Client: The target is a TIGR02450 family Trp-rich protein from Pseudomonadota: MDAMTTKPAPVPRLSPRKLRLSKWTAVAPSNKEKHFLVVELVEPVREGGVVEEIVLEAVHSRRRQTMPWRALTDAASWRQGWL

The starting antibody Fv, numbered sequentially along each chain, is: VH: EVQLVESGGGLVQPGGSLRLSCAASGFTFSESIMNWVRQAPGKGLEWVGEINVLLNRYTTHYAESVKGRFTISRDDSKNSLYLQMNSLKTEDTAVYYCARLRIGPGGFGLGSFYFDPWGQGTTVTVSS VL: DIVMTQTPLSLSVTPGQPASISCKSSQSLLDIFGNIGLNWVLQKPGQSPQRLIYEASNRASGVPDRFSGSGSGTDFTLKISRVEAEDVGVYYCMQDFDYFTFGQGTKLEIK

This is the structural model for those sequences.
Amino acid sequence: MDAMTTKPAPVPRLSPRKLRLSKWTAVAPSNKEKHFLVVELVEPVREGGVVEEIVLEAVHSRRRQTMPWRALTDAASWRQGWL
Amino acid sequence: EVQLVESGGGLVQPGGSLRLSCAASGFTFSESIMNWVRQAPGKGLEWVGEINVLLNRYTTHYAESVKGRFTISRDDSKNSLYLQMNSLKTEDTAVYYCARLRIGPGGFGLGSFYFDPWGQGTTVTVSS
Amino acid sequence: DIVMTQTPLSLSVTPGQPASISCKSSQSLLDIFGNIGLNWVLQKPGQSPQRLIYEASNRASGVPDRFSGSGSGTDFTLKISRVEAEDVGVYYCMQDFDYFTFGQGTKLEIK
């Protein structure tokens, strides 16, 4: 591989708007809460900071919880979409 | 047939107000995120703003050029989307489209966001 | 704000010849989920805009295969391999990464 000819790959970024609209399924539901929606993003404390947390709402119960958005990338806990 | 039909355009003086309507049919309006997009004469497309669904508390977002002057609202019982335009400027002269947001396939089910359908547009002219 | 810059702003093309349109974004349109927030839209004369390409390279339903898109990150290209009379109109790139921003448009004409 010739590293001298390789253009640096674009750095992926969080798309807060798309994350806010995302739908999720708990792999092991509890309290009959299976389907969830990201309803809010927690604004960073510092101007220009990055979003670290989200508000996830259970569709059935309307219960809300604040959590790190990175927790949604754990496939043992979450599946994308309402399955 | 999925349709969006805008109305309420017309001639208005600078500083005036106008309310546009968009009538929707052929789809579940209450579950669809709706947008306004405009096109000034001889110019390109410019996104104006968006209104979310009830599940997301009807939150709105606006382009900087209209923030504080324009207000998007909806009435799900009437399948209708509205744009209240206040403090109009000559720069607001345009054809105004309403559009339904669609979300295509992609990673984590969050692919492309796009508009389908678009309405036919209604013309707003701001001049003295 | 994500700025979208198109070049050229107009093209005059002989039927049957290729056309190429460039679009550059001021910020990367690649998200952490692997999506690319770049779309191509065509507005034919007297019509509402219609979608051509999504996620930089995927043709929308009903779009002929002579249209192709490429690019990632900040640099994107729309190609028409053989321009036809029905391809006349204004082509926009549009980012969907942070709400929406359109490029200035590229007017395609037949000469």
């Amino acid at each position: 591989m010739d590293a001298m000819t390789t253009k640096p790959a674009p750095v992926p970024r969080l798309s807060p708007r798309k994350l806010r609209l995302s739908k999720w399924t708990a792999v092991a539901p509890s309290n009959k809460e299976k389907h969830f929606l990201v309803v809010e993003l927690v604004e960073p404390v510092r101007e220009g900071g990055v979003v670290e947390e989200i508000v996830l709402e259970a569709v059935h119960s309307r219960r809300r919880q604040t959590m790190p958005w990175r927790a949604l990338t754990d496939a043992a806990s979450w599946r994308q979409g309402w399955l | 047939e999925v349709q969006l039909v805008e109305s309420g355009g017309g001639l208005v003086q600078p500083g005036g107000s106008l309310r546009l309507s968009c009538a929707a049919s052929g789809f579940t309006f209450s579950e669809s995120i709706m947008n306004w997009v405009r096109q000034a004469p001889g110019k390109g497309l410019e996104w104006v703003g968006e209104i979310n669904v009830l599940l997301n508390r009807y939150t709105t977002h606006y382009a900087e050029s209209v923030k504080g002057r324009f207000t998007i609202s909806r009435d799900d019982s009437k399948n209708s989307l509205y744009l209240q335009m206040n403090s109009l400027k000559t720069e607001d002269t345009a054809v105004y489209y309403c559009a339904r947001l669609r979300i295509g396939p992609g990673g984590f089910g969050l692919g492309s966001f796009y508009f389908d359908p678009w309405g036919q547009g209604t013309t707003v002219t701001v001049s003295s | 704000d994500i700025v979208m810059t198109q070049t050229p702003l107009s093209l005059s093309v002989t039927p049957g010849q290729p056309a190429s349109i460039s679009c550059k974004s001021s910020q990367s349109l690649l998200d952490i989920f692997g999506n690319i927030g770049l779309n191509w839209v065509l507005q034919k004369p007297g019509q509402s805009p219609q979608r051509l390409i999504y996620e930089a390279s995927n043709r929308a339903s009903g779009v002929p295969d002579r249209f192709s898109g490429s690019g990632s990150g900040t640099d994107f290209t729309l190609k028409i391999s053989r321009v036809e009379a029905e391809d006349v109109g204004v082509y926009y790139c549009m980012q969907d990464f942070d709400y929406f921003t359109f490029g200035q448009g590229t007017k395609l004409e037949i000469k």

Consultant: Every structure and binding verdict here comes from prediction rather than measurement.

Client: Does heavy F113K with light N35W improve binding, or is it a liability?

Consultant: It's a predicted liability. Heavy Phe113 rests against target Arg17, Lys18 and Leu21, while light Asn35 has no stable contact. The variant cannot be placed reliably. Lysine may be repelled by those basic residues, but either swap could be responsible.

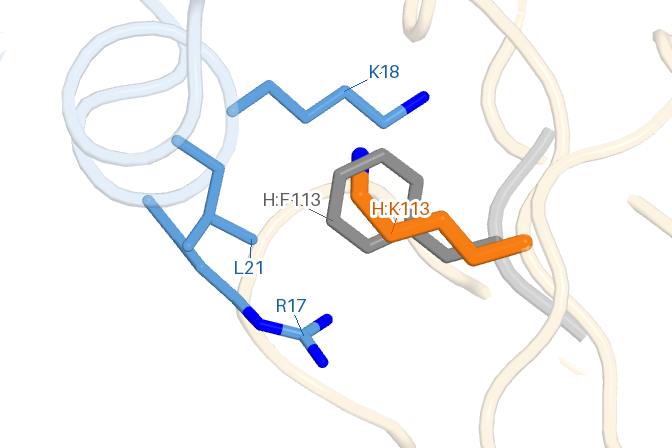
Heavy F113K on the earlier pose, with the old side chain gray, the new orange, and target Arg17, Lys18 and Leu21 blue. These views use one predicted model apiece and draw its polar contacts as dashes; the text counts only contacts that most of the models share.

Client: Does heavy T59E with light L30K leave binding better or worse?

Consultant: Worse, by prediction. Light Leu30 lies against target Pro12 and shares a backbone hydrogen bond with target Arg13; heavy Thr59 has no regular partner. No dependable pose emerges, though lysine plausibly suits the nonpolar proline ring less than leucine does.

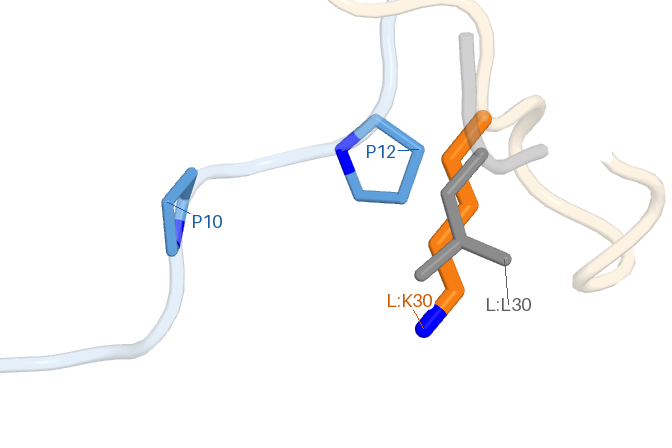
Light L30K beside target Pro10 and Pro12.

Client: Is heavy R102Q with light D31L a gain or a loss?

Consultant: Seemingly a loss, as modelled. Heavy Arg102 makes no lasting contact, and light Asp31 only grazes target Pro12, Arg13, Ser15 and Lys18. The variant's placement is uncertain, but removing an acid near basic residues may cost attraction.

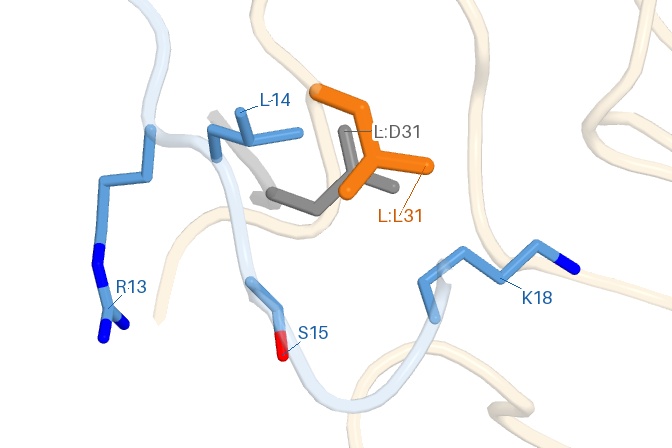
Light D31L with target Arg13, Leu14, Ser15 and Lys18.

Client: Does heavy F108Y bind more tightly or more loosely than the start?

Consultant: More tightly, the predictions say, so it becomes the reference. Heavy Phe108 packs against target Gln80 and forms a backbone hydrogen bond there. Tyrosine instead meets target Gly81 and pairs backbones with target Lys23. Elsewhere, heavy Asn56 bonds to target Val39's backbone, while light Gln27 releases target Arg13. The added hydroxyl has no identified partner, so the benefit may come from the loop settling differently.

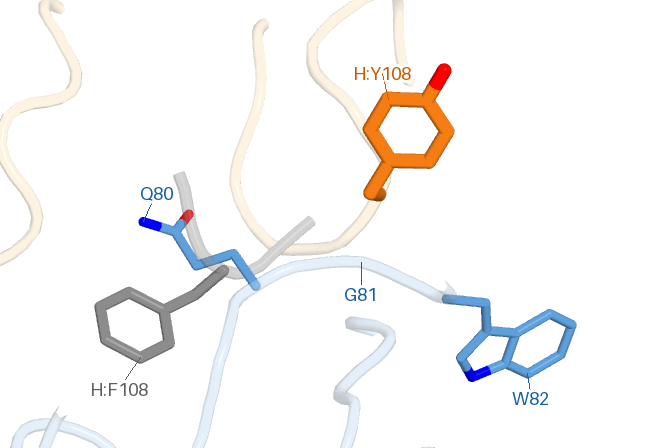
Heavy F108Y, the old binder overlaid on the new pose, with target Gln80, Gly81 and Trp82.

Client: How does heavy Y108F with heavy F113L look?

Consultant: Very poor; predicted binding deteriorates sharply, leaving no trustworthy pose. In the reference, heavy Tyr108 engages target Lys23 and Gly81, and heavy Phe113 leans on target Lys18. The drop exceeds what tyrosine gains, suggesting that leucine also substitutes poorly for the flat ring at heavy 113.

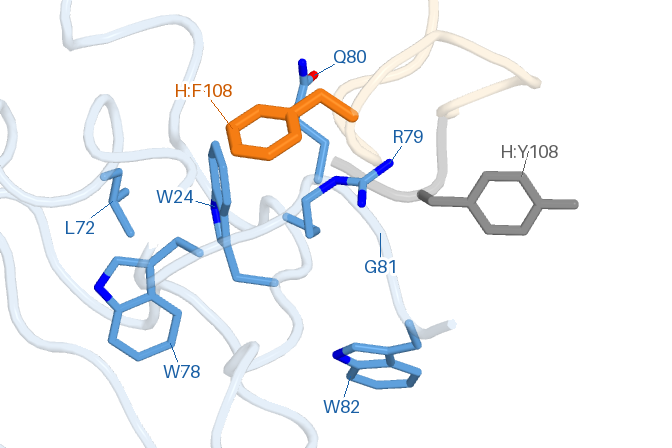
Heavy Y108F on the earlier pose, near target Trp24, Gln80, Gly81 and Trp82.

Client: Does light D96W help, or is it a liability?

Consultant: It's a severe liability in the model. Light Asp96 forms a salt bridge with target Lys18. Tryptophan removes the charge and adds bulk, either of which could explain why no convincing complex appears.

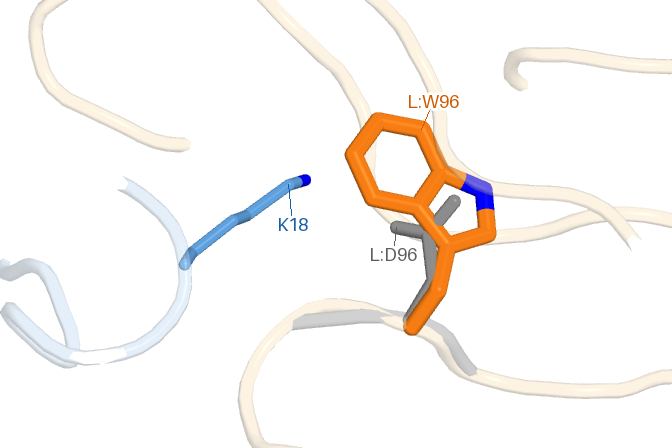
Light D96W on the earlier pose, beside target Lys18.

Client: Is binding better or worse with heavy G106P and light I32V?

Consultant: Far better, as computed, and both swaps carry forward. Heavy Gly106 has no consistent contact, whereas proline brushes target Lys23 and may stiffen CDR-H3. Light Val32 keeps the backbone bond to target Arg13 and the contact with Thr73, but packs against target Arg13 in place of Leu14. Heavy Asn56 gains target Glu40 and Leu41, and heavy His61 bonds to target Arg17. Neither swap can take sole credit.

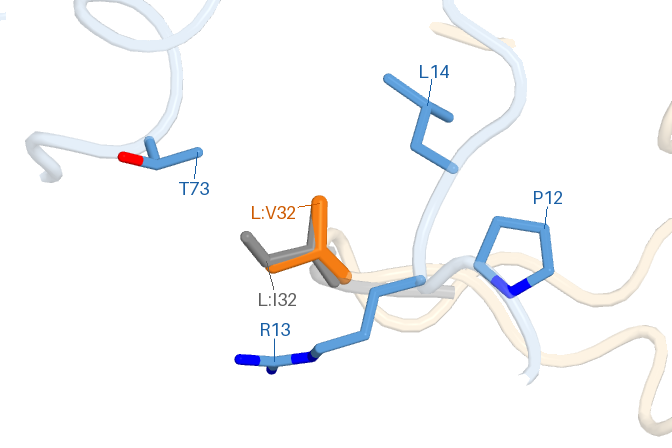
Light I32V among target Pro12, Arg13, Leu14 and Thr73.

Client: Would you call heavy I103V with light V32I a gain or a loss?

Consultant: A predicted gain, making this the reference. Heavy 103 touches target Leu21 with either side chain, and light 32 keeps target Arg13 and Thr73. These unchanged contacts don't explain the improvement.

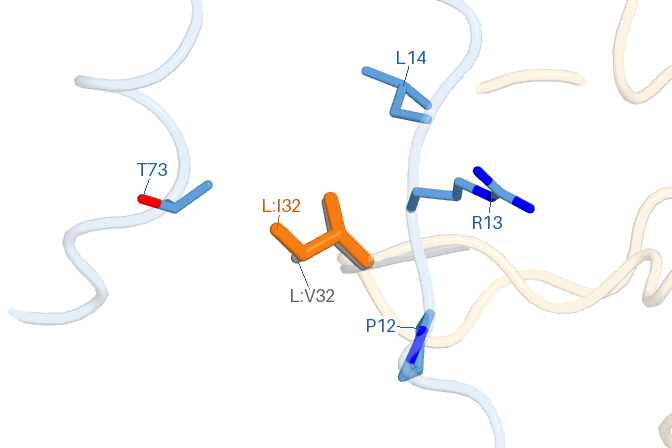
Light V32I among target Pro12, Arg13, Leu14 and Thr73.

Client: On this reference, does heavy R102Q with light D31L bind more tightly or more loosely?

Consultant: Much more loosely, by prediction. Light Asp31 now touches target Leu14 and forms a salt bridge with target Lys18; leucine merely rests against that lysine. Heavy 102 has no settled contact either way, while heavy Asn56 changes partners. The lost charge pair is a likely cause, although the swaps aren't separated.

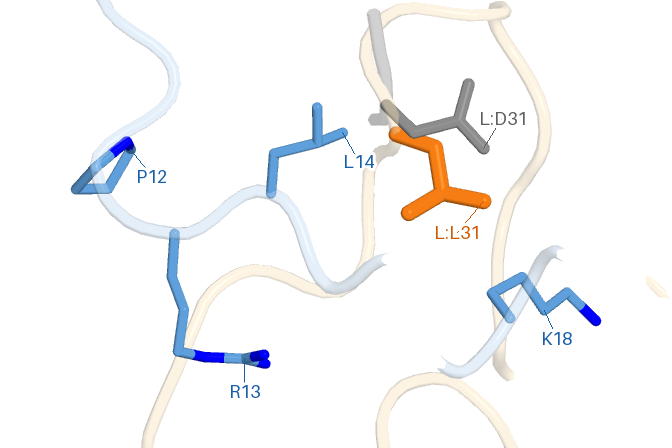
Light D31L with target Pro12, Arg13, Leu14 and Lys18.

Client: How does heavy G107E with light I32V look?

Consultant: Poor; modelled binding weakens. Heavy Gly107 pairs backbones with target Trp82, and glutamate loses that bond, perhaps because the loop needs glycine's flexibility. Light Val32 holds target Arg13 but loses target Thr73, which may also contribute.

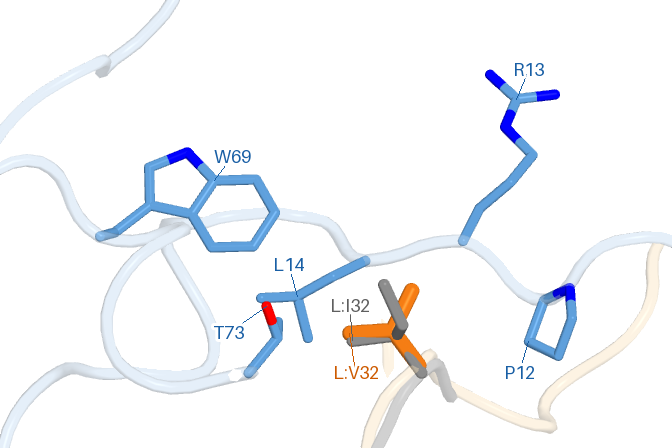
Light I32V near target Arg13, Leu14, Trp69 and Thr73.

Client: Does heavy N52D with heavy Y108F improve binding, or is it a liability?

Consultant: It's expected to be a liability. Heavy Asn52 skims target Arg20, and aspartate makes a salt bridge there. However, heavy Glu50 switches from target Arg20 to Arg17, and heavy Phe113 loses target Arg20 too. Heavy Phe108 also lacks tyrosine's faint contacts with target Lys23 and Gly81. The new bridge may simply displace useful interactions.

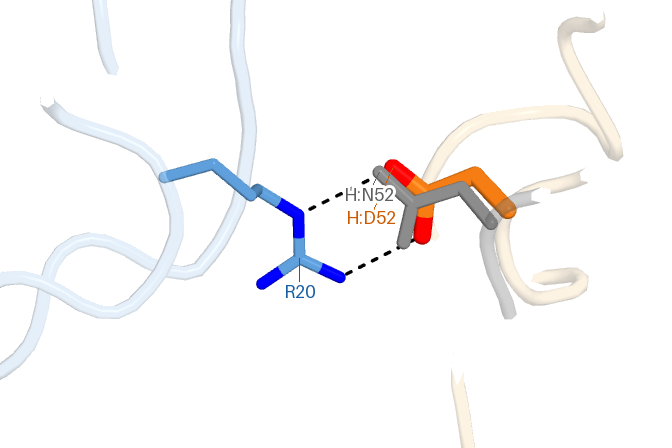
Heavy N52D beside target Arg20.

Client: Does heavy N56I with light D31W leave binding better or worse?

Consultant: Far worse, in the predictions. Heavy Asn56 lies against target Glu40 and hydrogen-bonds to target Leu41's backbone; isoleucine, with no polar group on its side chain, hardly reaches that strand. Light Trp31 finds target Ser15, Lys18 and Leu19 but gives up aspartate's salt bridge. Its packing apparently cannot repay the polar losses.

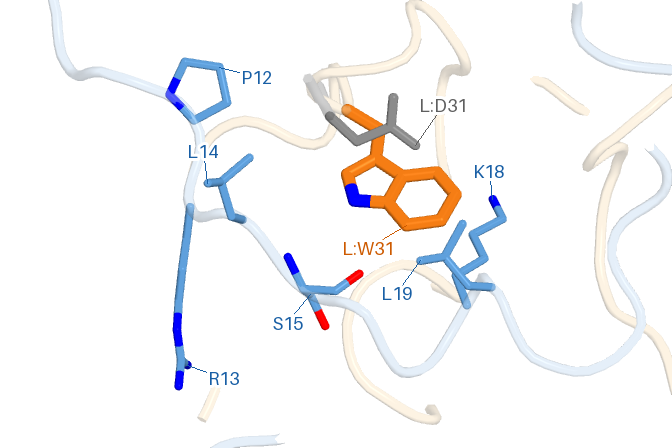
Light D31W near target Leu14, Ser15, Lys18 and Leu19.

Client: Is light L30V with light D96T a gain or a loss?

Consultant: Seemingly a large loss, with no reliable computed pose. In the reference, light Leu30 covers target Pro12, and light Asp96 only just reaches target Lys18. Valine may be too short, and the acid may matter even at a distance.

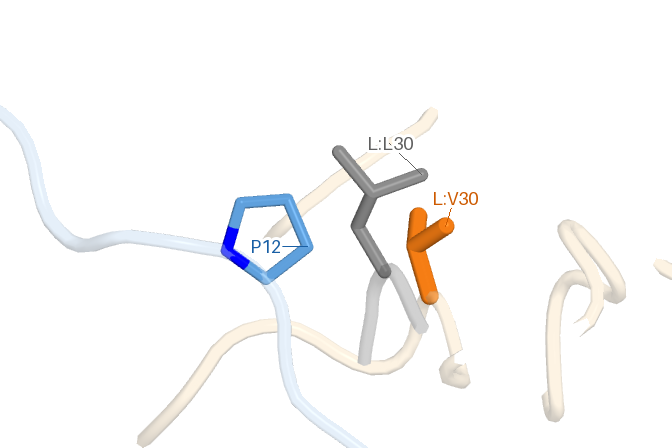
Light L30V on the earlier pose, beside target Pro12.

Client: Does heavy N56Y with heavy F113Y bind more tightly or more loosely?

Consultant: Far more loosely, as modelled. Heavy Asn56 fits against target Glu40 and Leu41, and heavy Phe113 against target Lys18 and Arg20. Both replacements are larger and could crowd these sites, but without a credible pose that remains conjecture.

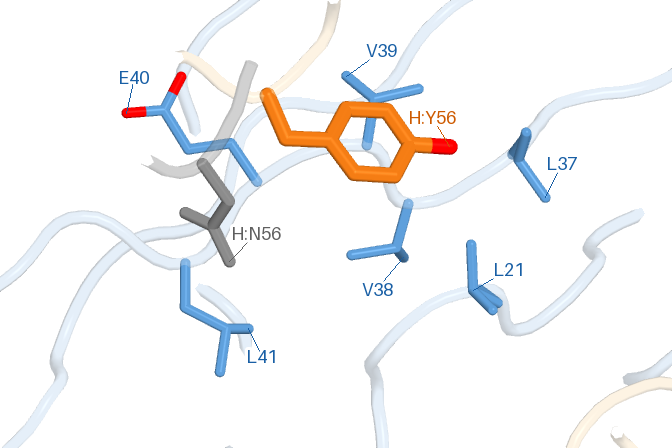
Heavy N56Y near target Val39, Glu40 and Leu41.

Client: How does heavy F113Q look?

Consultant: Very poor; predicted binding falls steeply. Glutamine still touches target Lys18 and trades packing against target Arg20 for a hydrogen bond. Heavy Leu55, Asn56 and Val103 also lose packing. This lone swap suggests that a broad ring against the basic side chains is worth more than a polar bond.

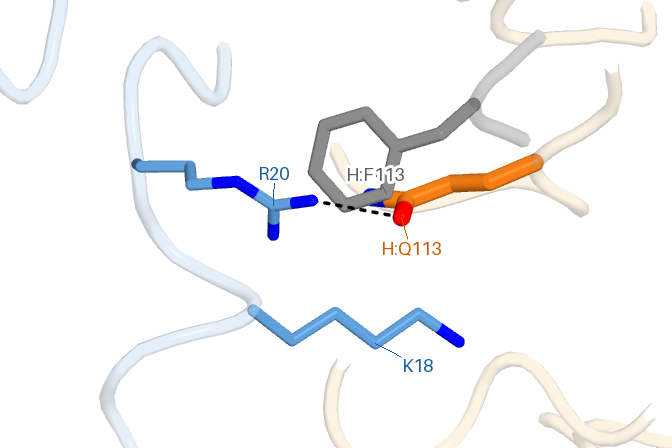
Heavy F113Q with target Lys18 and Arg20.

Client: Which design comes out best overall?

Consultant: The one carrying heavy I103V, G106P and F108Y, with light Ile32 restored. It is predicted to bind far better than the start, with a confidently modelled interface: VH: EVQLVESGGGLVQPGGSLRLSCAASGFTFSESIMNWVRQAPGKGLEWVGEINVLLNRYTTHYAESVKGRFTISRDDSKNSLYLQMNSLKTEDTAVYYCARLRVGPPGYGLGSFYFDPWGQGTTVTVSS VL: DIVMTQTPLSLSVTPGQPASISCKSSQSLLDIFGNIGLNWVLQKPGQSPQRLIYEASNRASGVPDRFSGSGSGTDFTLKISRVEAEDVGVYYCMQDFDYFTFGQGTKLEIK

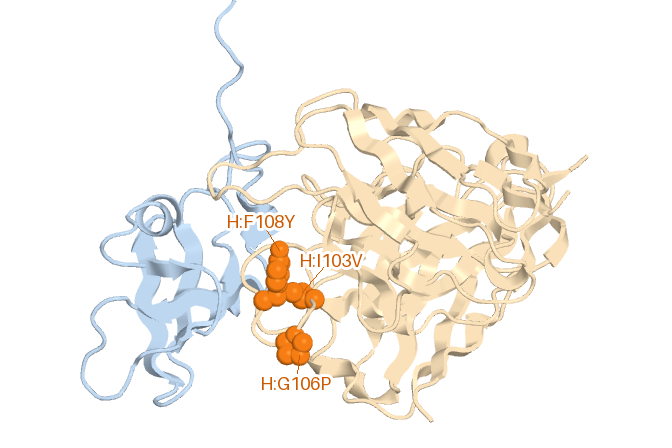
The final complex, target pale blue and binder pale orange, with side chains that differ from the start as orange spheres.

Client: What does this target want from a binder?

Consultant: The predictions favor both acids and nonpolar packing around target Lys18 and Arg20: light Asp31 and Asp96 near the lysine, heavy Glu50 at the arginine, and heavy Phe113 against both. They favor a small polar heavy Asn56 beside target Glu40 and Leu41, and hydrophobic light Leu30, Ile32 and Phe33 over the patch containing target Pro12, Leu14 and Thr73. In CDR-H3, they prefer heavy Val103, Pro106 and Tyr108 together, with heavy Gly107 and Gly109 bonding to the backbones of target Trp82 and Lys23.

They disfavor removing those light-chain acids, replacing heavy Phe113, enlarging heavy 56 or 107, or adding a competing acid at heavy 52. The evidence is cleanest for heavy Tyr108, heavy Phe113 and light Asp96, each isolated by a single swap; the rest depends on paired swaps or modelled contacts.